# Fitting an antibody to a PemK/MazF family toxin

The surface this antibody covers has three parts: a loop carrying arginine and proline, a patch of strands displaying histidine and lysine, and a helix where glutamates sit beside isoleucines. It belongs to a type II toxin-antitoxin system PemK/MazF family toxin from an unclassified Paenibacillus. The binder is an Fv, a pair of heavy and light variable domains.

Target sequence: MSYIPSQGDIIYLDFNPTKGYEQAGHRPAVVVSNNEFHRTGMMMVVPVTNTIQRHPLHIHLNEDNKIKGKIMCEQMKSLDYKARSPYKVDVLPSSILEEVIEIIQSCF

Starting binder: VH: QVQLQQSGTELKKPGASVKISCKATGYTFTDYLMEWIKQRPGHGLEWIGEIDPENGKINYNENFKGKATFTANTSSNTVYMQLSSLTSEDSAVYYCARESLPDVFDYWGQGTLVTVSA VL: DIVMTQSQKFMSTSVGDRVSVTCKASQNLLFNVAWYQEKPGQSPKTLIYSTRRRYSGVPDRFTGSASGTDFTLTITNVQSEDLAEYFCQQYFGLPLTFGGGTKLEIK

A model of the two together, with the target as the first chain:
Amino acid sequence: MSYIPSQGDIIYLDFNPTKGYEQAGHRPAVVVSNNEFHRTGMMMVVPVTNTIQRHPLHIHLNEDNKIKGKIMCEQMKSLDYKARSPYKVDVLPSSILEEVIEIIQSCF
Amino acid sequence: QVQLQQSGTELKKPGASVKISCKATGYTFTDYLMEWIKQRPGHGLEWIGEIDPENGKINYNENFKGKATFTANTSSNTVYMQLSSLTSEDSAVYYCARESLPDVFDYWGQGTLVTVSA
Amino acid sequence: DIVMTQSQKFMSTSVGDRVSVTCKASQNLLFNVAWYQEKPGQSPKTLIYSTRRRYSGVPDRFTGSASGTDFTLTITNVQSEDLAEYFCQQYFGLPLTFGGGTKLEIK
């Protein structure tokens, strides 16, 4: 059984390989792409970090989520989800997902 | 239990210096930024700057460069702010505060009153 | 520097009322706004972060909202213990800046 992404899922996946300032490693991420997009075999995700450094495009997870940290909206990536073996661990509240998407849109 | 304990009230003459301490207990000192905030009566709150106690990195508000100097002692879990060349405009309550996830000042010290008068 | 303006320095209200404390930013901040409460004789305490989110232990009668660069702290069913000064603060960029404060008196 393979995972099929849903918008707002909090997942773990391996972000490697990466370059420069891109977030690397096996990390939590939020699925921000819609389910229609996932039919292509791709998903768009933003990674989660526990760093304490300030960044205006980072947004906090809800205190009720199982994963702690900040969503790095500036580091959205499009990835082949079948090739990365992601697995779901939680769901982002819709109000926070809307904030994440708004921040991403503000970058265009 | 997180607690920030500041040093006591200071009475100073113009031109002197003062060093305010902020001792942290109840958490891993090097995991959080420490902030310094000035409050003058009727003037609200003014951010002085911040220090990362893990690596000593400091960001000063430009208005306080040359006025304030931060240091940290990780052996005693204490941050310090020195104010130099004191004037009456430096008379204020000074707070230390811990900055954490979610990127806000979640714990504040009790404040240190500094009074500068001739 | 990012300027945070609280144009009302004083507000007066009664127990049970609804009040709104406003704060205008000099630029777009996305969600990078916090609100603090300073009761007489006490250090400031966090009420709201990320524009709308209540800090742990804050009653749900405190809510944060925004429209463009206008940020609002709303207190419903005001209680006598809400006698305090309220400050907005931006953390979009350095230097961190605060609004000038709004003192809430409760009659």
């Amino acid at each position: 059984m393979s995972y099929i992404p849903s918008q707002g899922d909090i997942i773990y996946l391996d972000f490697n390989p990466t370059k420069g300032y891109e977030q690397a490693g096996h990390r939590p991420a939020v699925v921000v792409s819609n389910n229609e997009f996932h039919r292509t075999g791709m998903m768009m995700v933003v990674p989660v970090t526990n760093t304490i450094q300030r960044h205006p495009l980072h947004i906090h997870l809800n205190e009720d989520n199982k994963i702690k940290g900040k969503i790095m909206c500036e580091q959205m990536k499009s990835l082949d989800y079948k090739a990365r073996s992601p697995y779901k661990v939680d769901v982002l509240p819709s109000s926070i997902l809307e904030e994440v998407i708004e921040i991403i849109q503000s970058c265009f | 239990q997180v607690q920030l304990q500041q040093s006591g009230t200071e009475l100073k003459k113009p031109g002197a210096s003062v060093k305010i301490s902020c001792k942290a207990t109840g958490y891993t000192f090097t995991d959080y930024l420490m902030e310094w905030i000035k409050q003058r009566p009727g003037h609200g709150l003014e951010w002085i700057g911040e220090i990362d106690p893990e690596n000593g990195k400091i960001n000063y508000n430009e208005n306080f460069k040359g006025k304030a100097t931060f240091t940290a002692n990780t052996s005693s879990n204490t941050v310090y702010m020195q104010l130099s060349s004191l004037t009456s405009e430096d008379s204020a309550v000074y707070y230390c505060a811990r900055e954490s996830l979610p990127d806000v000042f979640d714990y504040w010290g009790q404040g240190t009153l500094v009074t500068v008068s001739a | 520097d990012i300027v945070m303006t609280q144009s009302q320095k004083f507000m007066s209200t009664s127990v049970g009322d609804r009040v709104s404390v406003t704060c205008k930013a000099s630029q777009n901040l996305l969600f990078n706004v916090a609100w603090y409460q300073e009761k007489p004789g006490q250090s400031p305490k966090t009420l709201i972060y990320s524009t709308r989110r209540r800090y742990s232990g804050v009653p749900d009668r405190f809510t944060g909202s925004a429209s463009g660069t206008d940020f609002t702290l709303t207190i419903t069913n005001v209680q006598s213990e809400d006698l305090a000064e309220y400050f907005c603060q931006q953390y979009f960029g350095l230097p961190l800046t605060f609004g000038g404060g709004t003192k809430l008196e409760i009659k």

Binder residues carry the prefix H: for the heavy chain or L: for the light chain, and target residues have none. Numbering runs sequentially along each chain and follows no antibody scheme. Every structure is computed, and every effect comes from comparing predicted interfaces, with nothing measured.

In the starting model, the heavy chain meets Ile52, Arg54, His60 and Lys70, while the light chain reaches from Arg54 and Pro56 across to the helix. Each mutant is built on and compared with the current lead, the best design so far.

Mutant 1. With tryptophan in place of H:Asp103, in CDR-H3, predicted engagement of the target wanes sharply. The aspartate rests against His60, hydrogen bonds to it and forms a salt bridge with Lys70. A bulky, neutral ring cannot supply that charge pairing and may not fit. The mutant cannot be placed reliably on the target, so this reading rests on the old contacts alone.

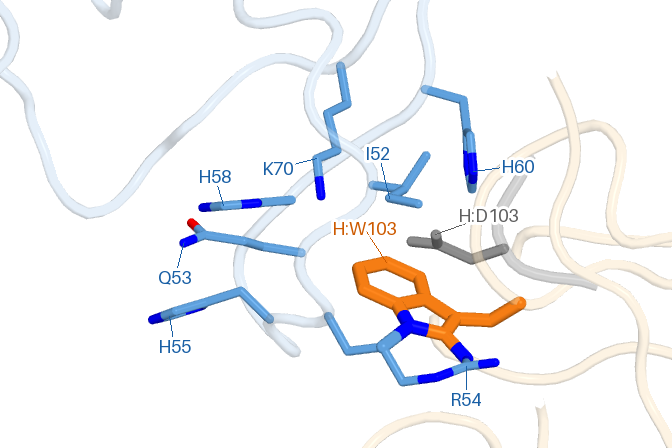
Tryptophan (orange) in place of H:Asp103 (gray), with target residues including Arg54, His60 and Lys70 in blue. These views use one predicted model apiece and draw its polar contacts as dashes; a bond that most other predictions lack is treated as absent in the text.

Mutant 2. The binder with serine in place of L:Arg52, in CDR-L2, is predicted to lose affinity. The arginine lies against Glu99 on the target helix and pairs with its negative charge, whereas serine makes no consistent contact. Reaching this glutamate probably takes a long, positive side chain.

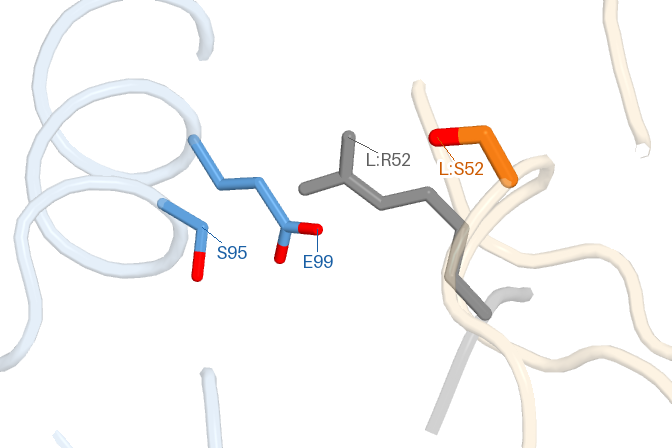
Serine in place of L:Arg52, shown with Ser95 and Glu99.

Mutant 3. Given tyrosine in place of L:Phe92, in CDR-L3, the antibody is expected to bind much like the current lead. Both rings sit against Pro56, a common pairing between an aromatic face and proline. The extra hydroxyl appears to add nothing, and phenylalanine stays.

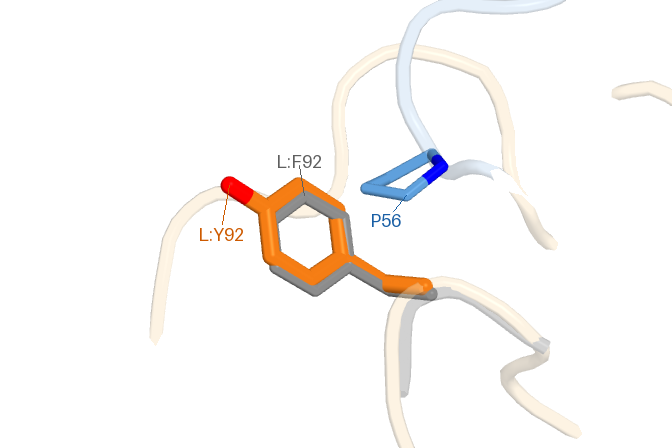
Tyrosine in place of L:Phe92, beside Pro56.

Mutant 4. With tyrosine in place of L:Phe31, in CDR-L1, modelled engagement persists essentially unchanged. Phenylalanine covers Ile59, Glu99, Glu102 and Ile103. Tyrosine keeps the three helix contacts and adds a hydrogen bond to Glu102, but it lets go of Ile59, and H:Leu101 comes away from Lys70. The gain and losses may cancel, and the substitution is not kept.

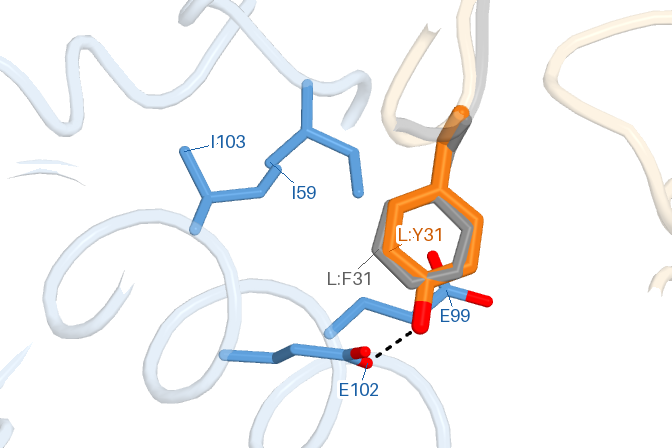
Tyrosine in place of L:Phe31, with Ile59, Glu99, Glu102 and Ile103.

Mutant 5. The binder with tryptophan in place of H:Glu35, in CDR-H1, roughly keeps its predicted affinity. A salt bridge to Arg54 gives way to a glancing touch, and packing is lost between H:Leu101 and Lys70 and between H:Asp103 and His60. Arg54 still has H:Glu50 and H:Glu99 as partners, which may make a third acid dispensable. The lead does not change.

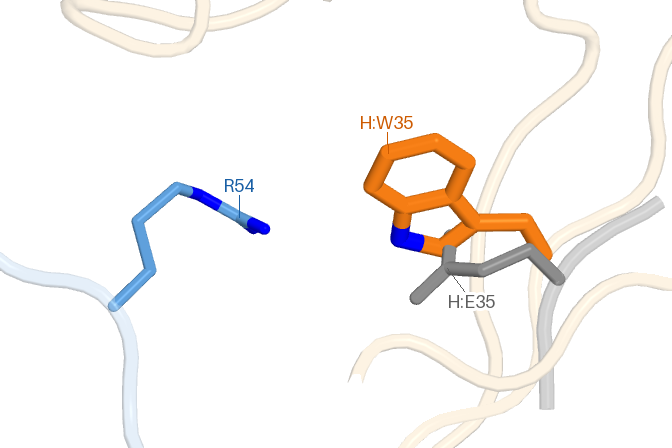
Tryptophan in place of H:Glu35, near Arg54.

Mutant 6. Put asparagine in place of L:Leu30, in CDR-L1, and the antibody is predicted to bind far more loosely. Leucine only brushes Pro56, Leu57, Ile103 and Ser106, yet the mutant yields no trustworthy arrangement of the complex. A polar amide may suit this mostly nonpolar patch poorly, although such light contacts do not explain so large a drop.

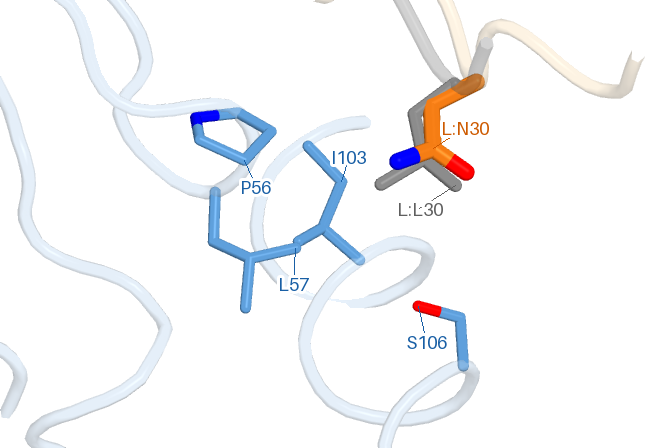
Asparagine in place of L:Leu30, with Pro56, Leu57, Ile103 and Ser106.

Mutant 7. With asparagine in place of L:Ser56, in CDR-L2, computed engagement holds about steady. Both small polar residues merely graze Glu63, which suggests that the position lies at the rim of the interface. The starting design remains the current lead.

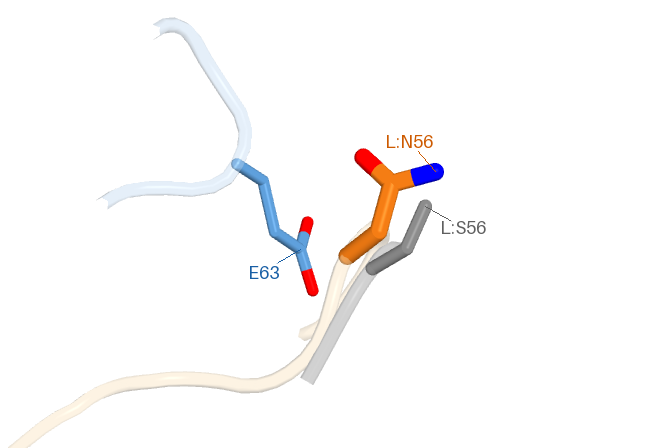
Asparagine in place of L:Ser56, near Glu63.

Mutant 8. The binder with lysine in place of H:Pro102, in CDR-H3, gains predicted affinity. Proline sits against His60, while lysine only skims it, and H:Leu101 loses its contact with Lys70. These contacts do not account for the gain. A positive charge near Glu63 may help, as may freeing the loop from proline's rigid backbone. This mutant becomes the current lead.

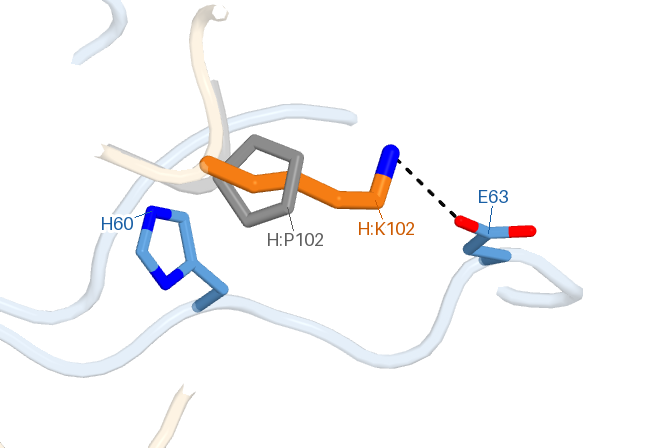
Lysine in place of H:Pro102, with His60 and Glu63.

Mutant 9. Given tyrosine in place of L:Leu96, in CDR-L3, the antibody is expected to bind more loosely than the new lead. Tyrosine keeps leucine's contact with Arg54 and even adds a hydrogen bond to it, but H:Leu33 parts from Ile52. The larger ring may crowd the arginine and shift the target loop, costing more than the new bond returns.

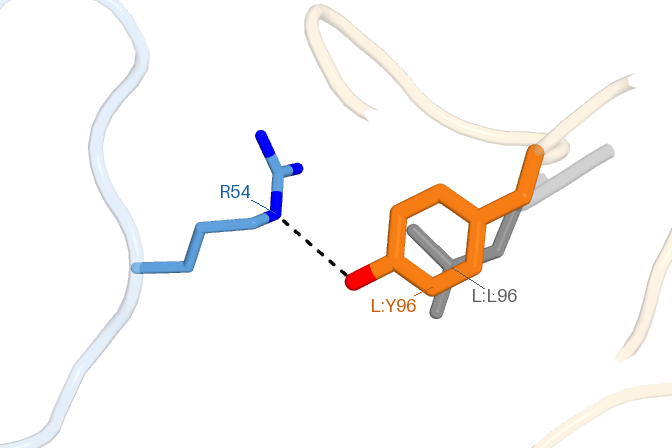
Tyrosine in place of L:Leu96, beside Arg54.

Mutant 10. With histidine in place of L:Phe31, predicted engagement wanes. Histidine holds on to Ile103 but gives up Ile59, Glu99 and Glu102. Its smaller, more polar ring seems unable to cover the helix as phenylalanine and tyrosine do.

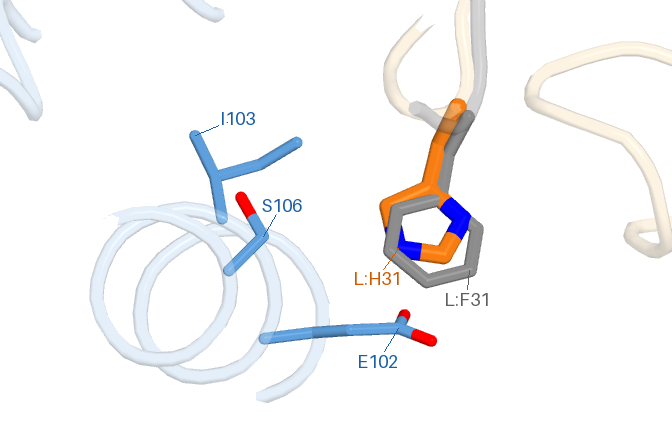
Histidine in place of L:Phe31, with Glu102, Ile103 and Ser106, and the old binder laid onto the new pose.

Mutant 11. The binder with glutamine in place of L:Leu96 keeps about the same modelled affinity. Leucine's packing against Arg54 dwindles to a faint touch at no evident cost. That suggests the contact is worth little, and that tyrosine's problem here is its bulk. Leucine stays.

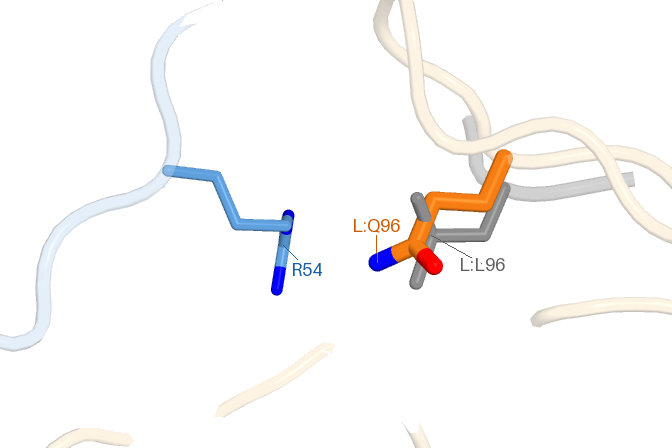
Glutamine in place of L:Leu96, beside Arg54.

Mutant 12. Put isoleucine in place of L:Leu96, and the antibody is predicted to bind about as well as the current lead. Both isomers lie against Arg54. The position appears to accept medium-sized side chains, whether polar or nonpolar, and leucine is again retained.

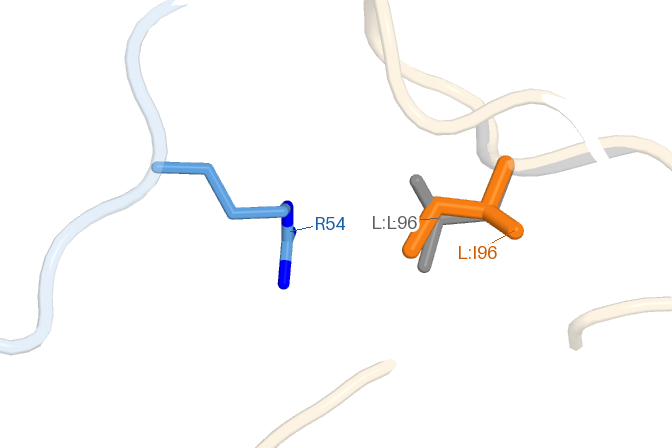
Isoleucine in place of L:Leu96, beside Arg54.

Mutant 13. With tryptophan in place of L:Leu30, computed engagement weakens. In the current lead, leucine rests on Ile103. Tryptophan keeps that contact, reaches Leu57 and hydrogen bonds to Ser106. Across the interface, however, H:Leu33 leaves Ile52, H:Glu99 stops packing against Arg54, and H:Asp103 loses its salt bridge to Lys70. The large ring may win its local contacts by tilting the heavy chain away.

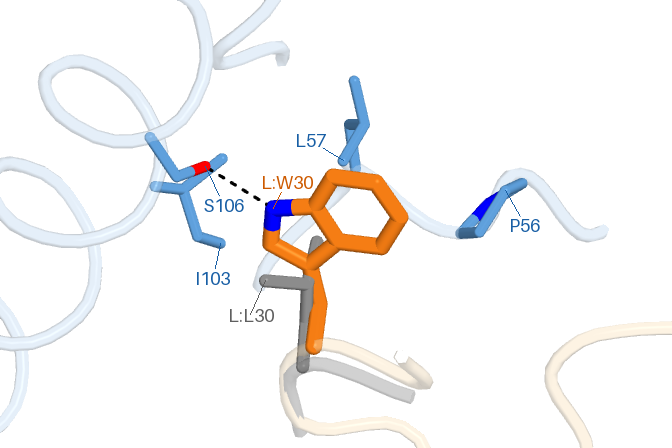
Tryptophan in place of L:Leu30, with Pro56, Leu57, Ile103 and Ser106.

Mutant 14. The binder with proline in place of L:Tyr49, in the framework beside CDR-L2, loses a great deal of predicted affinity. Tyrosine only grazes His60, and proline has no lasting contact. Elsewhere, H:Arg98 gains a salt bridge to Glu63 and L:Ser50 a hydrogen bond to Glu99, while H:Asp103 loses a hydrogen bond to His60. Changes in both chains suggest that proline disturbs the support beneath the binding loops, though the contacts alone leave the size of the loss unexplained.

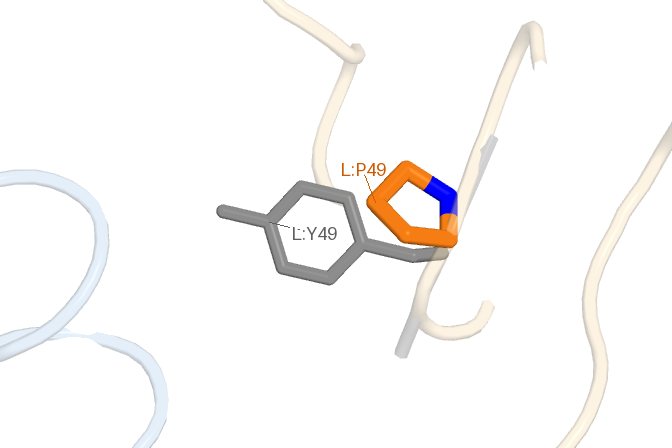
Proline in place of L:Tyr49, with the old binder laid onto the new pose.

Mutant 15. Given glutamate in place of H:Leu101, in CDR-H3, the antibody is predicted to bind more tightly. The backbone hydrogen bond to His60 survives, but both this position and H:Leu33 lose their packing against Ile52, and H:Asp103 drops a hydrogen bond to His60. No new contact explains the improvement. One possibility is longer-range attraction between the added acid and a surface bearing Arg54 and Lys70. The substitution joins H:Lys102 in the current lead.

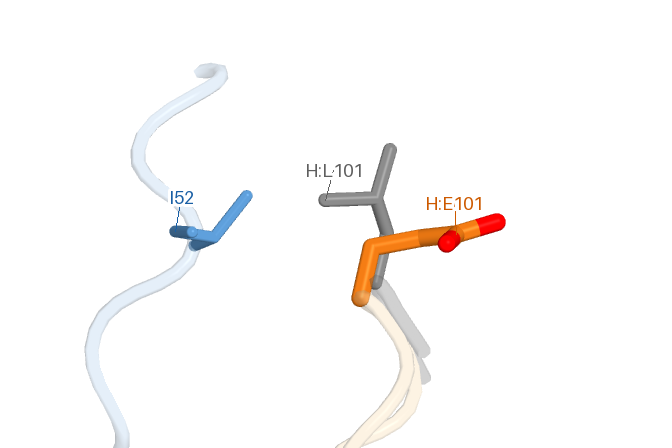
Glutamate in place of H:Leu101, near Ile52.

Mutant 16. With tyrosine in place of H:Glu99, in CDR-H3, modelled engagement stays much the same. Tyrosine lies against Arg54 as glutamate does, but cannot form the salt bridge. H:Glu101 picks up a contact with Ile52, while H:Asp103 loses one with Arg54. Aromatic rings can pair favorably with arginine, which may offset the missing charge. The lead keeps its glutamate.

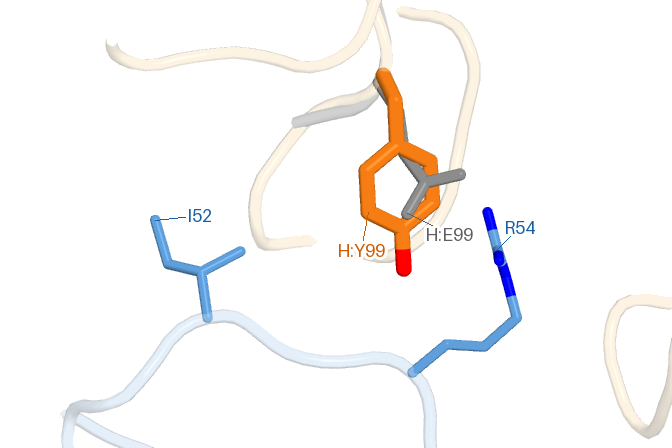
Tyrosine in place of H:Glu99, with Ile52 and Arg54.

Mutant 17. The binder with isoleucine in place of L:Phe31 suffers a large loss of predicted affinity. Isoleucine retains the nonpolar partners Ile59 and Ile103 but no longer covers Glu99 or Glu102. Histidine also loses those two glutamates, whereas tyrosine keeps them. Hydrophobicity alone therefore seems insufficient, and a broad, flat ring probably matters.

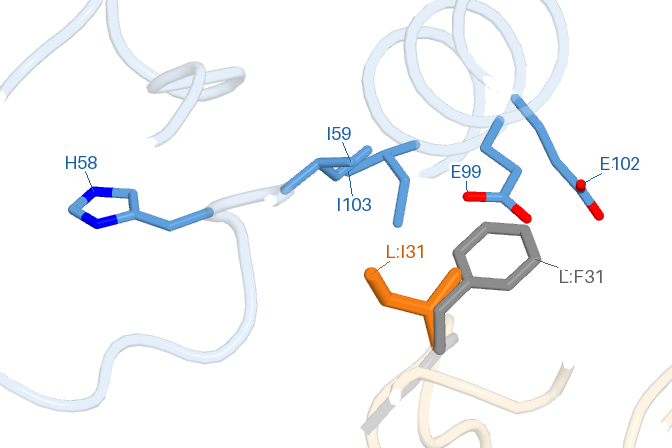
Isoleucine in place of L:Phe31, with Ile59, Glu99, Glu102 and Ile103.

The best design overall is mutant 15, which carries glutamate in place of H:Leu101 and lysine in place of H:Pro102. It is predicted to bind far better than the starting antibody, although its modelled interface is only moderately confident.

Final binder: VH: QVQLQQSGTELKKPGASVKISCKATGYTFTDYLMEWIKQRPGHGLEWIGEIDPENGKINYNENFKGKATFTANTSSNTVYMQLSSLTSEDSAVYYCARESEKDVFDYWGQGTLVTVSA VL: DIVMTQSQKFMSTSVGDRVSVTCKASQNLLFNVAWYQEKPGQSPKTLIYSTRRRYSGVPDRFTGSASGTDFTLTITNVQSEDLAEYFCQQYFGLPLTFGGGTKLEIK

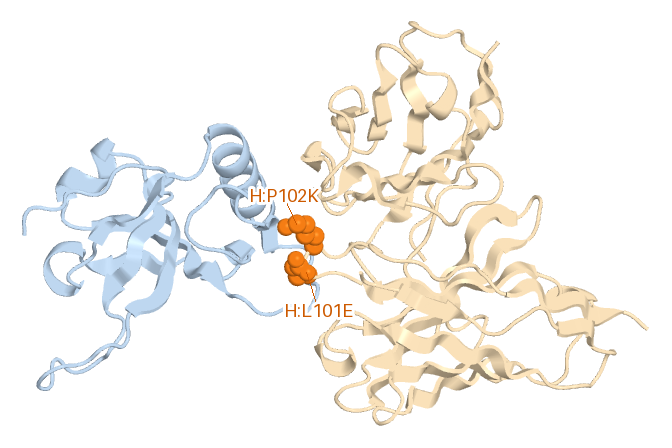
The final complex, with the target in pale blue, the binder in pale orange and the side chains that differ from the start as orange spheres.

So what does this target want? Along its strands and adjoining loops, the predictions favor a charged CDR-H3. In the final model, H:Glu101 makes a backbone hydrogen bond to His60, H:Lys102 rests on His60 and forms a salt bridge with Glu63, and H:Asp103 pairs with Lys70. Arg54 is held by the acids H:Glu50 and H:Glu99, though losing a single acidic partner, at H:35 or H:99, is tolerated.

At the helix, the predictions favor phenylalanine or tyrosine at L:31, leucine at L:30, and arginine at L:52 to meet the target's Glu99. L:Arg53 pairs with the same glutamate and L:Asn32 hydrogen bonds to the backbone of Pro56, but neither is tested by substitution. Pro56 accepts phenylalanine or tyrosine at L:92, and a medium-sized side chain suits L:96.

The predictions disfavor bulky rings at H:103, L:30 and L:96, asparagine at L:30, histidine or isoleucine at L:31, serine at L:52, and proline at framework position L:49. An extra hydrogen bond is no guarantee of a gain: on this surface, the models appear to favor matched charges and side chains sized to keep both antibody chains seated.